# A minibinder for the sheet edge of a VOC domain

An exposed β-strand edge offers backbone groups that need hydrogen-bond partners in the right register. At this site, such an edge lay beside a hydrophobic patch bordered by acidic side chains, so a binder had to pair with the strand, cover the patch and accommodate the charges all at once. The target was a VOC domain-containing protein from Actinomycetes, possibly represented by just one domain, and the binder was an 82-residue miniprotein.

Target sequence: MDELFAGIAVADFPRALEWYRRLFGRDPDVVAHDREVLWQVSGTGWVFVVEDAVRAGRGLVAVSVPDLDGLLRDLAARSIRSGPVTREGEDARKAVVPDPEGNSIAFIEVAGA

Starting binder: SYQRRRAAVFASLPKLKAAAQEIAREGTRDGAQVDFDLQIGDERARIHAVVTWGPRRVTVDFDIRLGGLRFTLEFNLPRPRR

Predicted complex (target, then binder):
């Protein structure tokens, strides 16, 4: 296995595209067809957003980040509110960001040993 | 099938992004067109690329012909250094 493509289904694609632009702080890295876009979130990891009303709102994607507090500050500046920061065991902190349709994007900061 | 070829195109996204970056880096002009072939999965794809220059980024639009099917991808890249 070489690449990971994590899918997020939405029903209102134009509104979702605007929201995910704010979430990631940039335009999609790839536009595929009219109703599917991708961001490369790591060297081998991609998150894509696609119009699929049947699957909409049921997604859960987690991405690790080096600086959770900095990320949350950037999200707030772009009018995106997260859920509370929680501990995940001894070494990790997590915040979950719901999109407007109920998909969850979790951001996880893992401290070094 | 369409799904198998779509999966092969997605698996080739790193190669396609690298090709788009090279096209942008070579200083192609706004509206420039490039044609090339690329192996995608077990098949040879014919790719037509169109370059559009914006103030902060360059866009490379690929029209990919693979196994009688058409896939379109648009790469949004930062402007390359001179």

All structures here were modelled, and every binding outcome is a prediction drawn from them, not a measurement.

In the starting design, the binder's strand 4 ran along the target's edge from Asp29 to His33. Its helix 1 lay across the target's Phe5, Leu38 and Trp46, with polar contacts at either side. Each mutant was made from, and compared with, the best design so far, called the baseline. Mutations always refer to the binder.

## Helix 1 and the paired strand

The first mutant was P14A/T72S. Pro14, in helix 1, had rested against the target's Glu3, while Thr72, in strand 4, had made a backbone hydrogen bond with the target's His33. Predicted affinity came out about even with the baseline. The mutant could not be placed on the target with confidence, so the tie said little about either position, and the starting design was kept.

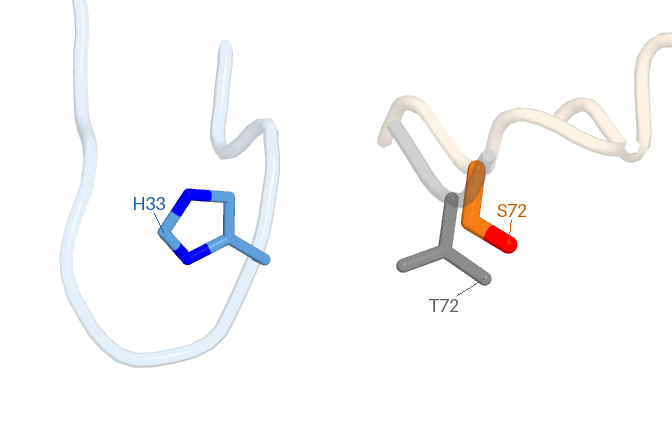
T72S near the target's His33, with the old side chain in gray, the new one in orange and target residues in blue. Each close-up shows one of several predicted models, with close polar atoms joined by dashes; a bond that most other predictions lack is treated as absent in the text.

In A8L/E74K, Ala8 of helix 1 had made no lasting contact, and Glu74 of strand 4 had paired through its backbone with the target's Val31. The prediction was an improvement, and both mutations entered the baseline. Lys74 kept the pairing and added side-chain packing on Val31, while the binder's Phe10 gained contact with the target's Ala32. Removing a negative charge near an acidic surface may have helped. Leu8 stayed clear of the target but could have steadied the binder itself, so neither mutation can take sole credit.

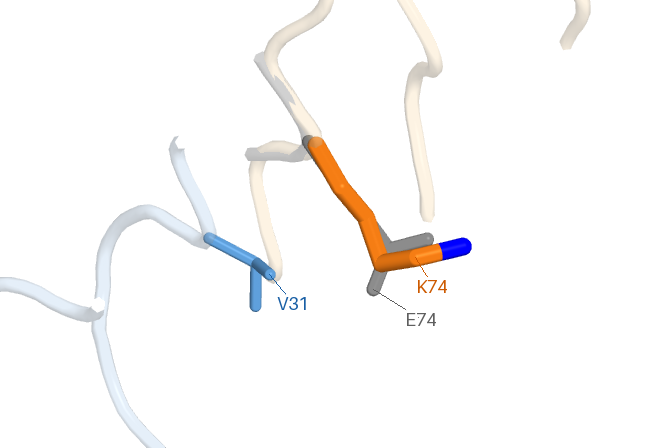
E74K beside the target's Val31.

## The loop beside the target's Asp27 and the hydrophobic patch

R57Y/K74M changed a loop arginine that had only grazed the target's Asp27, along with the lysine lying on Val31. This mutant was predicted to be a stronger binder and became the baseline. Tyr57 packed against Asp27 and hydrogen-bonded to it, and the neighbouring binder residue Arg56 formed a salt bridge with the same aspartate. Met74 preserved the lysine's contacts, so a positive charge appeared unnecessary there. Closer engagement of Asp27 was a plausible, though not isolated, source of the gain.

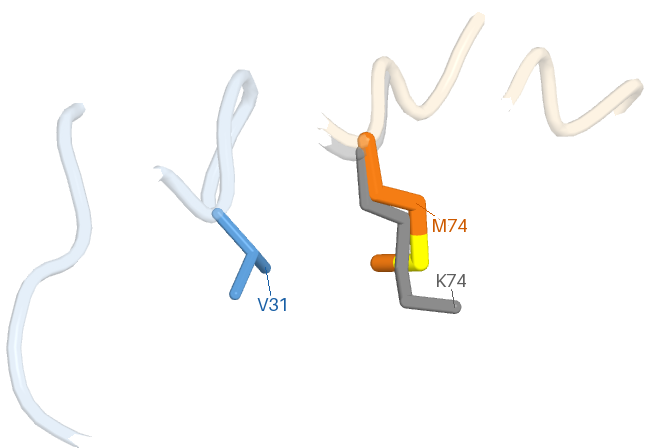
K74M beside the target's Val31.

R6M/F10L altered helix 1, where Arg6 had formed a salt bridge with the target's Glu36 and Phe10 had covered the target's Ala32, Glu36 and Leu38. It underperformed the baseline in predicted binding and was dropped. Met6 leaned on the target's His33 but could not replace the charge pair, and Leu10 only brushed the target's Phe5 and Glu36. Either the lost salt bridge or the smaller hydrophobic surface could have been responsible.

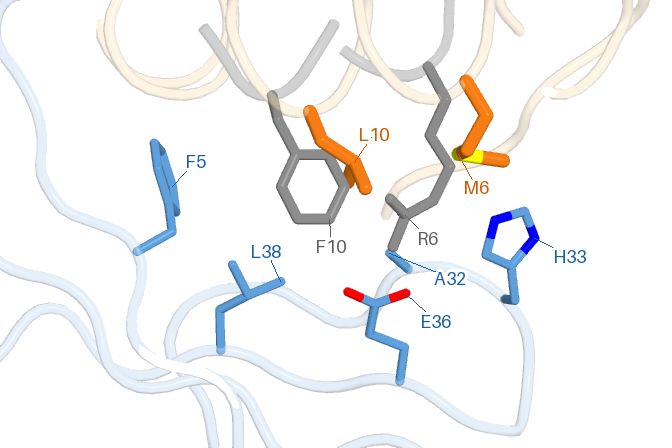
R6M/F10L with the target's Phe5, Ala32, His33, Glu36 and Leu38.

Y57F/F75L removed the hydroxyl from the tyrosine bound to the target's Asp27 and replaced a strand 4 ring that had sat on the target's Val30. The modelled grip loosened sharply, and neither mutation was kept. Phe57 had no stable contact, and the salt bridge from the binder's Arg56 disappeared too. Leu75 still reached Val30. The loop's release of Asp27 was the visible damage, though leucine may also have filled the space at position 75 less well.

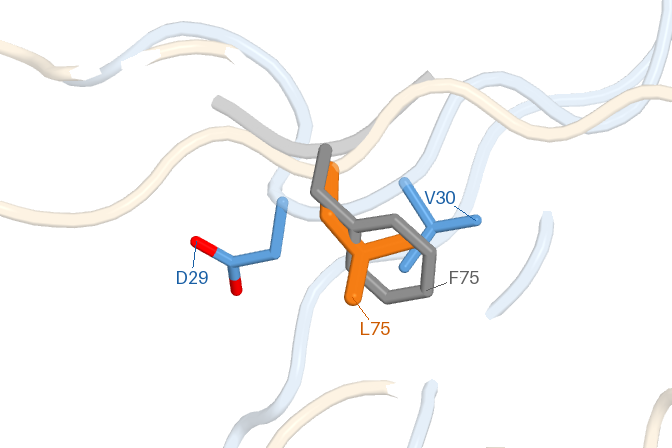
F75L with the target's Asp29 and Val30.

K17N/F75T shortened a helix 1 lysine that had hydrogen-bonded to the target's Gln40, and again replaced the ring on Val30. The mutant was predicted to lose much of its affinity and was discarded. No reliable pose emerged, leaving no contacts to interpret. On chemical grounds, asparagine may have been too short to reach Gln40, and threonine too small and polar to cover Val30.

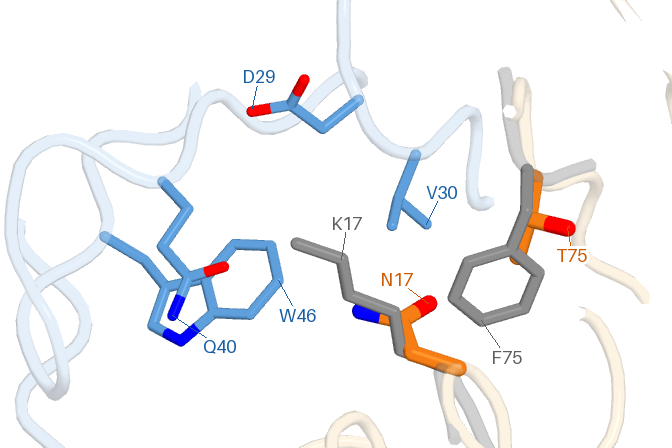
K17N/F75T with the target's Asp29, Val30, Gln40 and Trp46.

## Helix 1 near the target's Glu3

P14S changed only the proline resting on the target's Glu3. Its predicted affinity came out ahead of the baseline, and it was carried forward. Ser14 hydrogen-bonded to Glu3 through both backbone and side chain, and also to the backbone of the target's Gly43. The binder's Leu13 gained a backbone hydrogen bond to Glu3 as well. Some contacts lapsed, including Phe10 packing on the target's Glu36 and one hydrogen bond from Tyr57 to Asp27.

Proline has no amide hydrogen to offer a carboxylate, whereas serine supplies both that and a hydroxyl. Alanine had brought no gain in the first mutant, which hinted that the hydroxyl mattered, although that model was uncertain and carried another mutation.

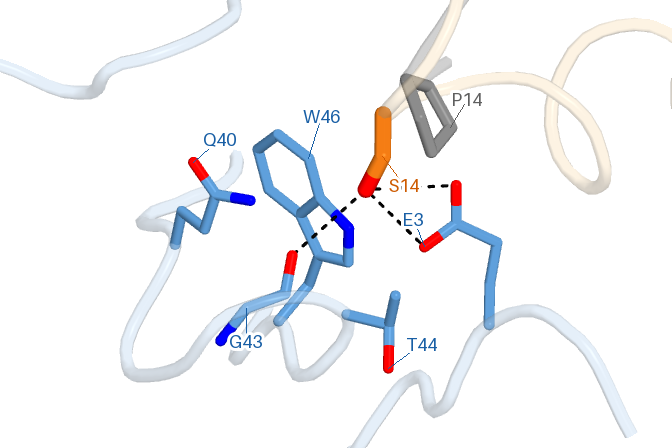
P14S among the target's Glu3, Gln40, Gly43, Thr44 and Trp46.

L13F/K17H put rings at two helix positions. Leu13 had bonded to Glu3 and packed on the target's Phe5 and Trp46, while Lys17 had bonded to the target's Gln40. Predicted affinity declined, so the baseline stood. Phe13 touched Phe5, Val30 and Trp46 but lost the bond to Glu3, and His17 lay on Trp46 without bonding to Gln40. The binder's Phe10 also left Ala32, and Tyr57 left Asp27. The added bulk may have shifted the binder, trading polar anchors for packing.

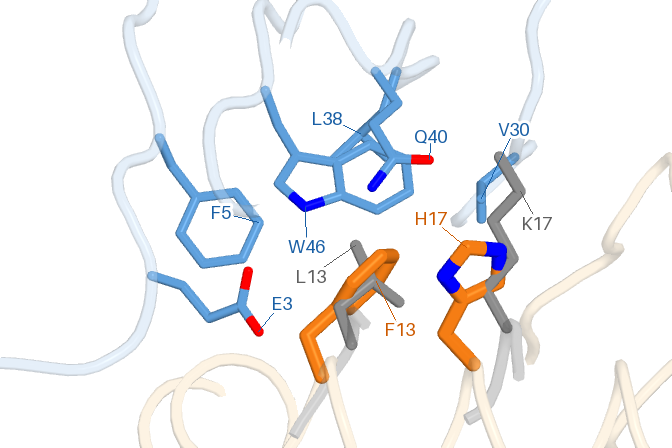
L13F/K17H with the target's Glu3, Phe5, Val30, Leu38, Gln40 and Trp46.

## Side chains along the helix and strand

F10L/M74T/N76H spanned both elements. Phe10 had covered the target's Phe5, Ala32 and Leu38, Met74 had paired with and packed on its Val31, and Asn76 had bonded to the backbone of its Pro28 and Asp29. The mutant was a weaker binder by prediction and was set aside. Thr74 and His76 retained their predecessors' contacts, but Leu10 held only Phe5. The binder's Leu13 gained Val30 as Leu73 lost it, and Tyr57 lost its bond to the Asp27 backbone. Both mutants containing F10L had now fallen behind, suggesting that the patch needed the ring, though the mutation was never tested alone.

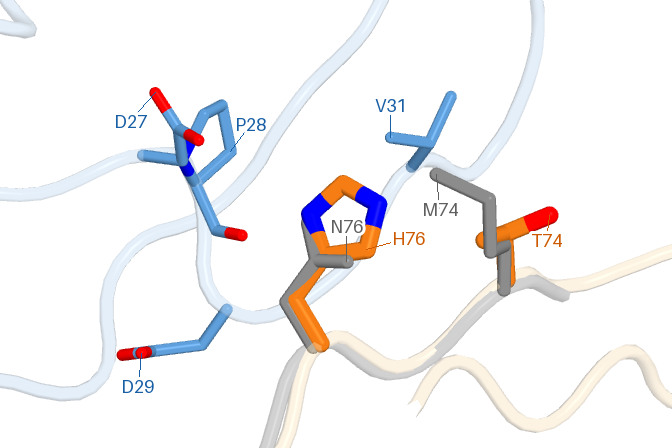
M74T/N76H along the target's Asp27, Pro28, Asp29 and Val31.

K15E reversed the charge of a helix residue that had made only glancing contact with the target's Glu3. It roughly matched the baseline in predicted binding and was not adopted. Glu15 made no persistent contact, so this position probably lay too far outside the interface for its charge to matter much.

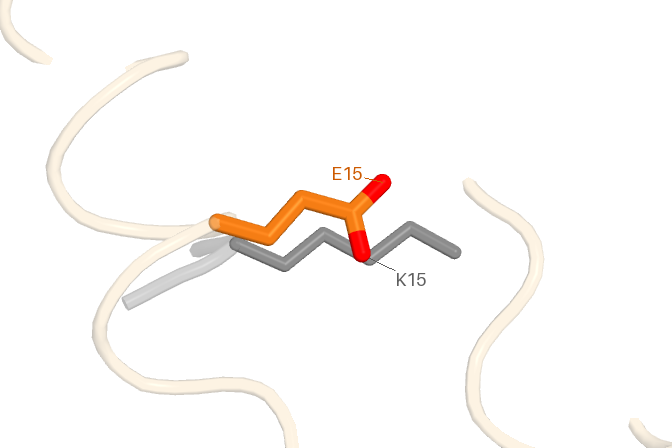
K15E, with no target residue close enough to be drawn.

In S14N/T72Y, Ser14 had bonded to the target's Glu3 and Gly43, while Thr72 by now only skimmed the target's Val31 and Ala32. The modelled hold loosened, and the baseline was retained. Asn14 bonded to Glu3, Gln40 and Gly43, but the backbone bonds from binder positions 13 and 14 to Glu3 were gone, as was Phe10 packing on Phe5. Tyr72 remained marginal. The larger amide may have held the helix away from Glu3, although a cost from the tyrosine could not be excluded.

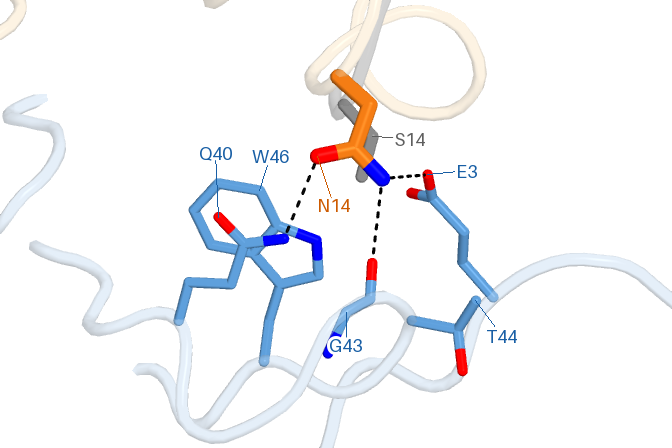
S14N among the target's Glu3, Gln40, Gly43, Thr44 and Trp46.

## The loops and the sheet edge

G27Y/Y57R/M74Q changed a binder loop glycine with no regular target contact, the tyrosine that had packed on the target's Asp27 and bonded to its backbone, and the methionine on Val31. The mutant was predicted to gain affinity, and all three mutations were carried forward. Arg57, the original residue, now packed on Asp27 and formed a salt bridge with it. Gln74 kept the Val31 contacts, and Tyr27 stayed off the target. Elsewhere, the binder's Leu13 reached Val30 and Ser14 bonded to Gln40.

The salt bridge offered a likely explanation, but arginine had scarcely engaged Asp27 earlier. Its value therefore seemed to depend on the surrounding design.

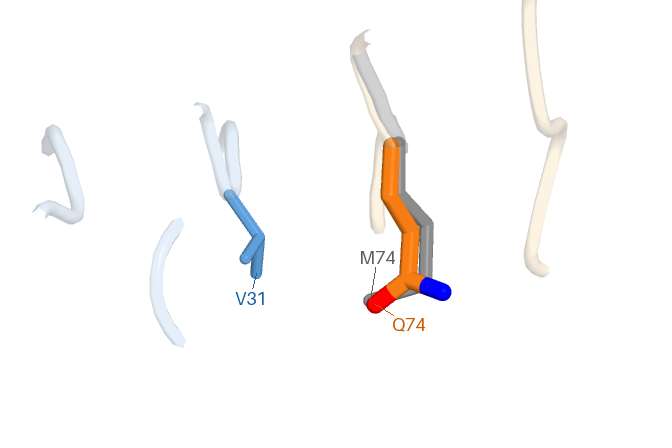
M74Q beside the target's Val31.

L73M/F75Y altered two strand 4 residues that had packed on the target's Val30, with Leu73 also touching its Ala32. Predicted affinity came out far behind the baseline, and the mutant was rejected. Tyr75 stayed on Val30, but Met73 kept only Ala32. In the helix, Phe10 lost the target's Phe5, and Leu13 lost both Val30 and its bond to Glu3. These strand side chains may help seat the helix, a role that a flexible methionine or an added hydroxyl could disturb.

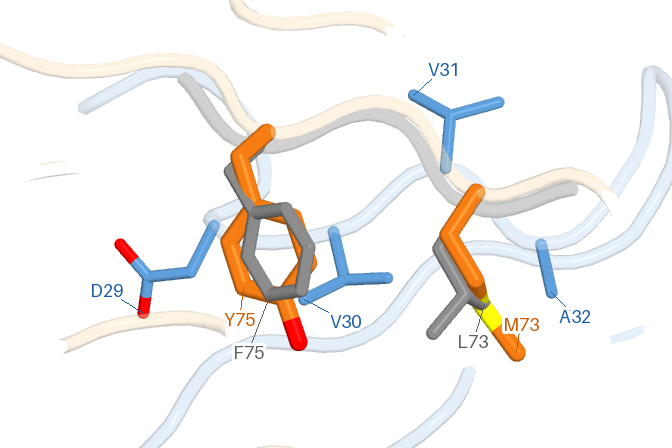
L73M/F75Y with the target's Asp29, Val30, Val31 and Ala32.

## The helix anchors

R6Y/L13N/S14W replaced the arginine paired with the target's Glu36, the leucine on its Phe5, Val30 and Trp46, and the serine bonded to its Glu3, Gln40, Gly43 and Trp46. The prediction was a steep decline, and none of the mutations was retained. The model gave no trustworthy placement. Losing a charge pair, putting an amide on the hydrophobic patch and crowding a polar niche were all possible causes.

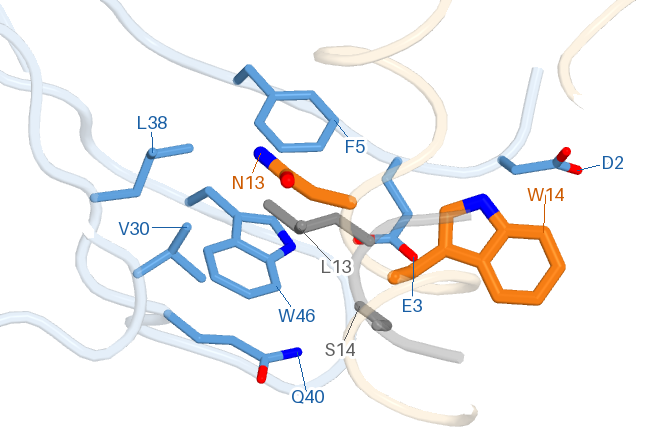
L13N/S14W with the target's Asp2, Glu3, Phe5, Val30, Leu38, Gln40 and Trp46.

S14P returned proline to the centre of that same hydrogen-bond network. The mutant was predicted to be a far weaker binder, so serine stayed. Pro14 merely rested on Glu3, Leu13 lost its backbone bond to that residue, and Gln74 stopped packing on Val31. New packing by Phe10 on the target's Glu36 and by Leu13 on its Leu38 evidently did not compensate. This single reversal supported the earlier inference that position 14 needed hydrogen-bond donors.

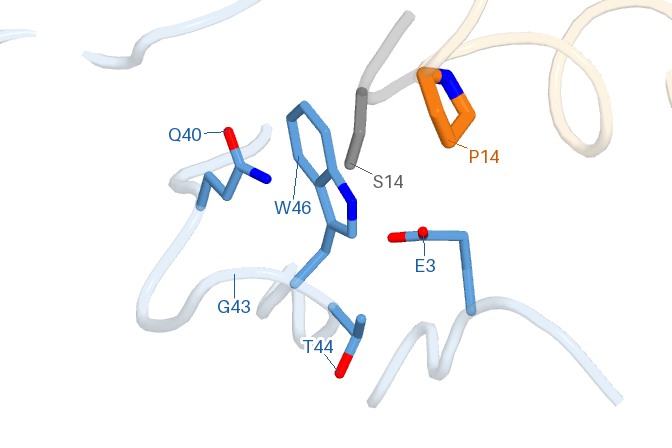
S14P among the target's Glu3, Gln40, Gly43, Thr44 and Trp46.

S14P/F62L/Q74F combined the same replacement of the networked serine with changes to Phe62, a strand 3 residue without consistent target contact, and Gln74, which had paired with and packed on Val31. It greatly underperformed the baseline in predicted binding and was not kept. Its pose was too uncertain to read. Because S14P alone had caused a large drop, little could be concluded about the other mutations.

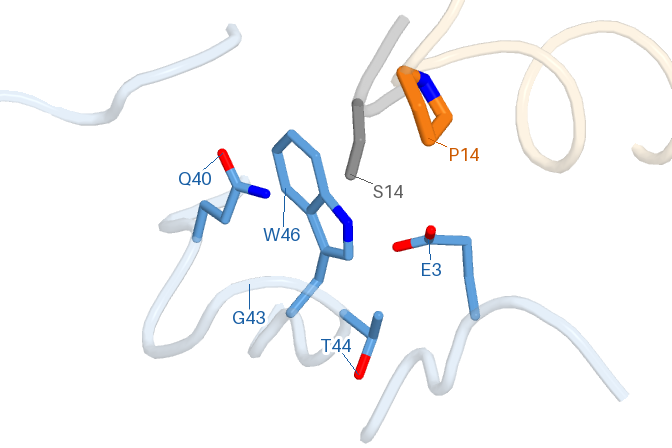
S14P, within the triple mutant, near the target's Glu3, Gln40, Gly43, Thr44 and Trp46.

## What the site asks of a binder

The best design was the baseline established by G27Y/Y57R/M74Q. It differed from the start by A8L/P14S/G27Y/E74Q, had a confidently modelled interface and was predicted to bind far better.

Final binder: SYQRRRALVFASLSKLKAAAQEIAREYTRDGAQVDFDLQIGDERARIHAVVTWGPRRVTVDFDIRLGGLRFTLQFNLPRPRR

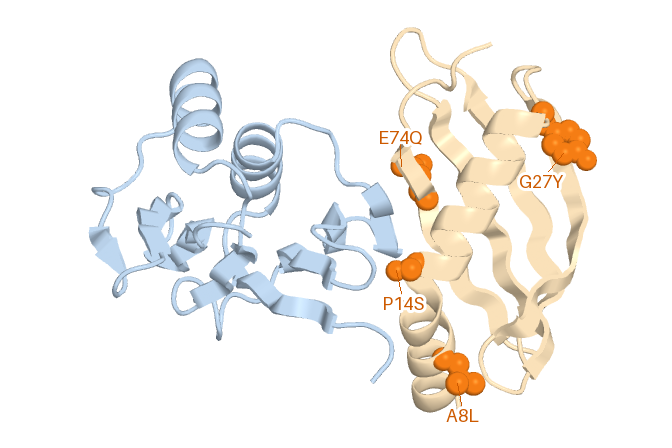
The final complex, with the target in pale blue, the binder in pale orange and side chains that differ from the start as orange spheres.

The predictions favored a small hydrogen-bond donor at binder position 14, the best-isolated result. Serine engaged the target's Glu3, Gln40, Gly43 and Trp46, with the backbone of positions 13 and 14 also bonding to Glu3. They also favored keeping the binder's Phe10, Leu13, Leu73 and Phe75 over the patch formed by the target's Phe5, Val30, Ala32, Leu38 and Trp46, though that evidence came from combined mutations.

Along the sheet edge, the favored designs paired binder positions 74 and 76 with the target's Val31 and Asp29. Lysine, methionine and glutamine at 74 all packed on Val31, which the original glutamate had not. Around the rim, these designs placed Arg6 against the target's Glu36, Lys17 against its Gln40, and an arginine or tyrosine at 57 against its Asp27.

The changes to avoid, on these predictions, were proline or larger side chains at 14, a smaller residue at 10, reshaped or more polar side chains at 13, 73 and 75, and the loss of polar partners for the rim.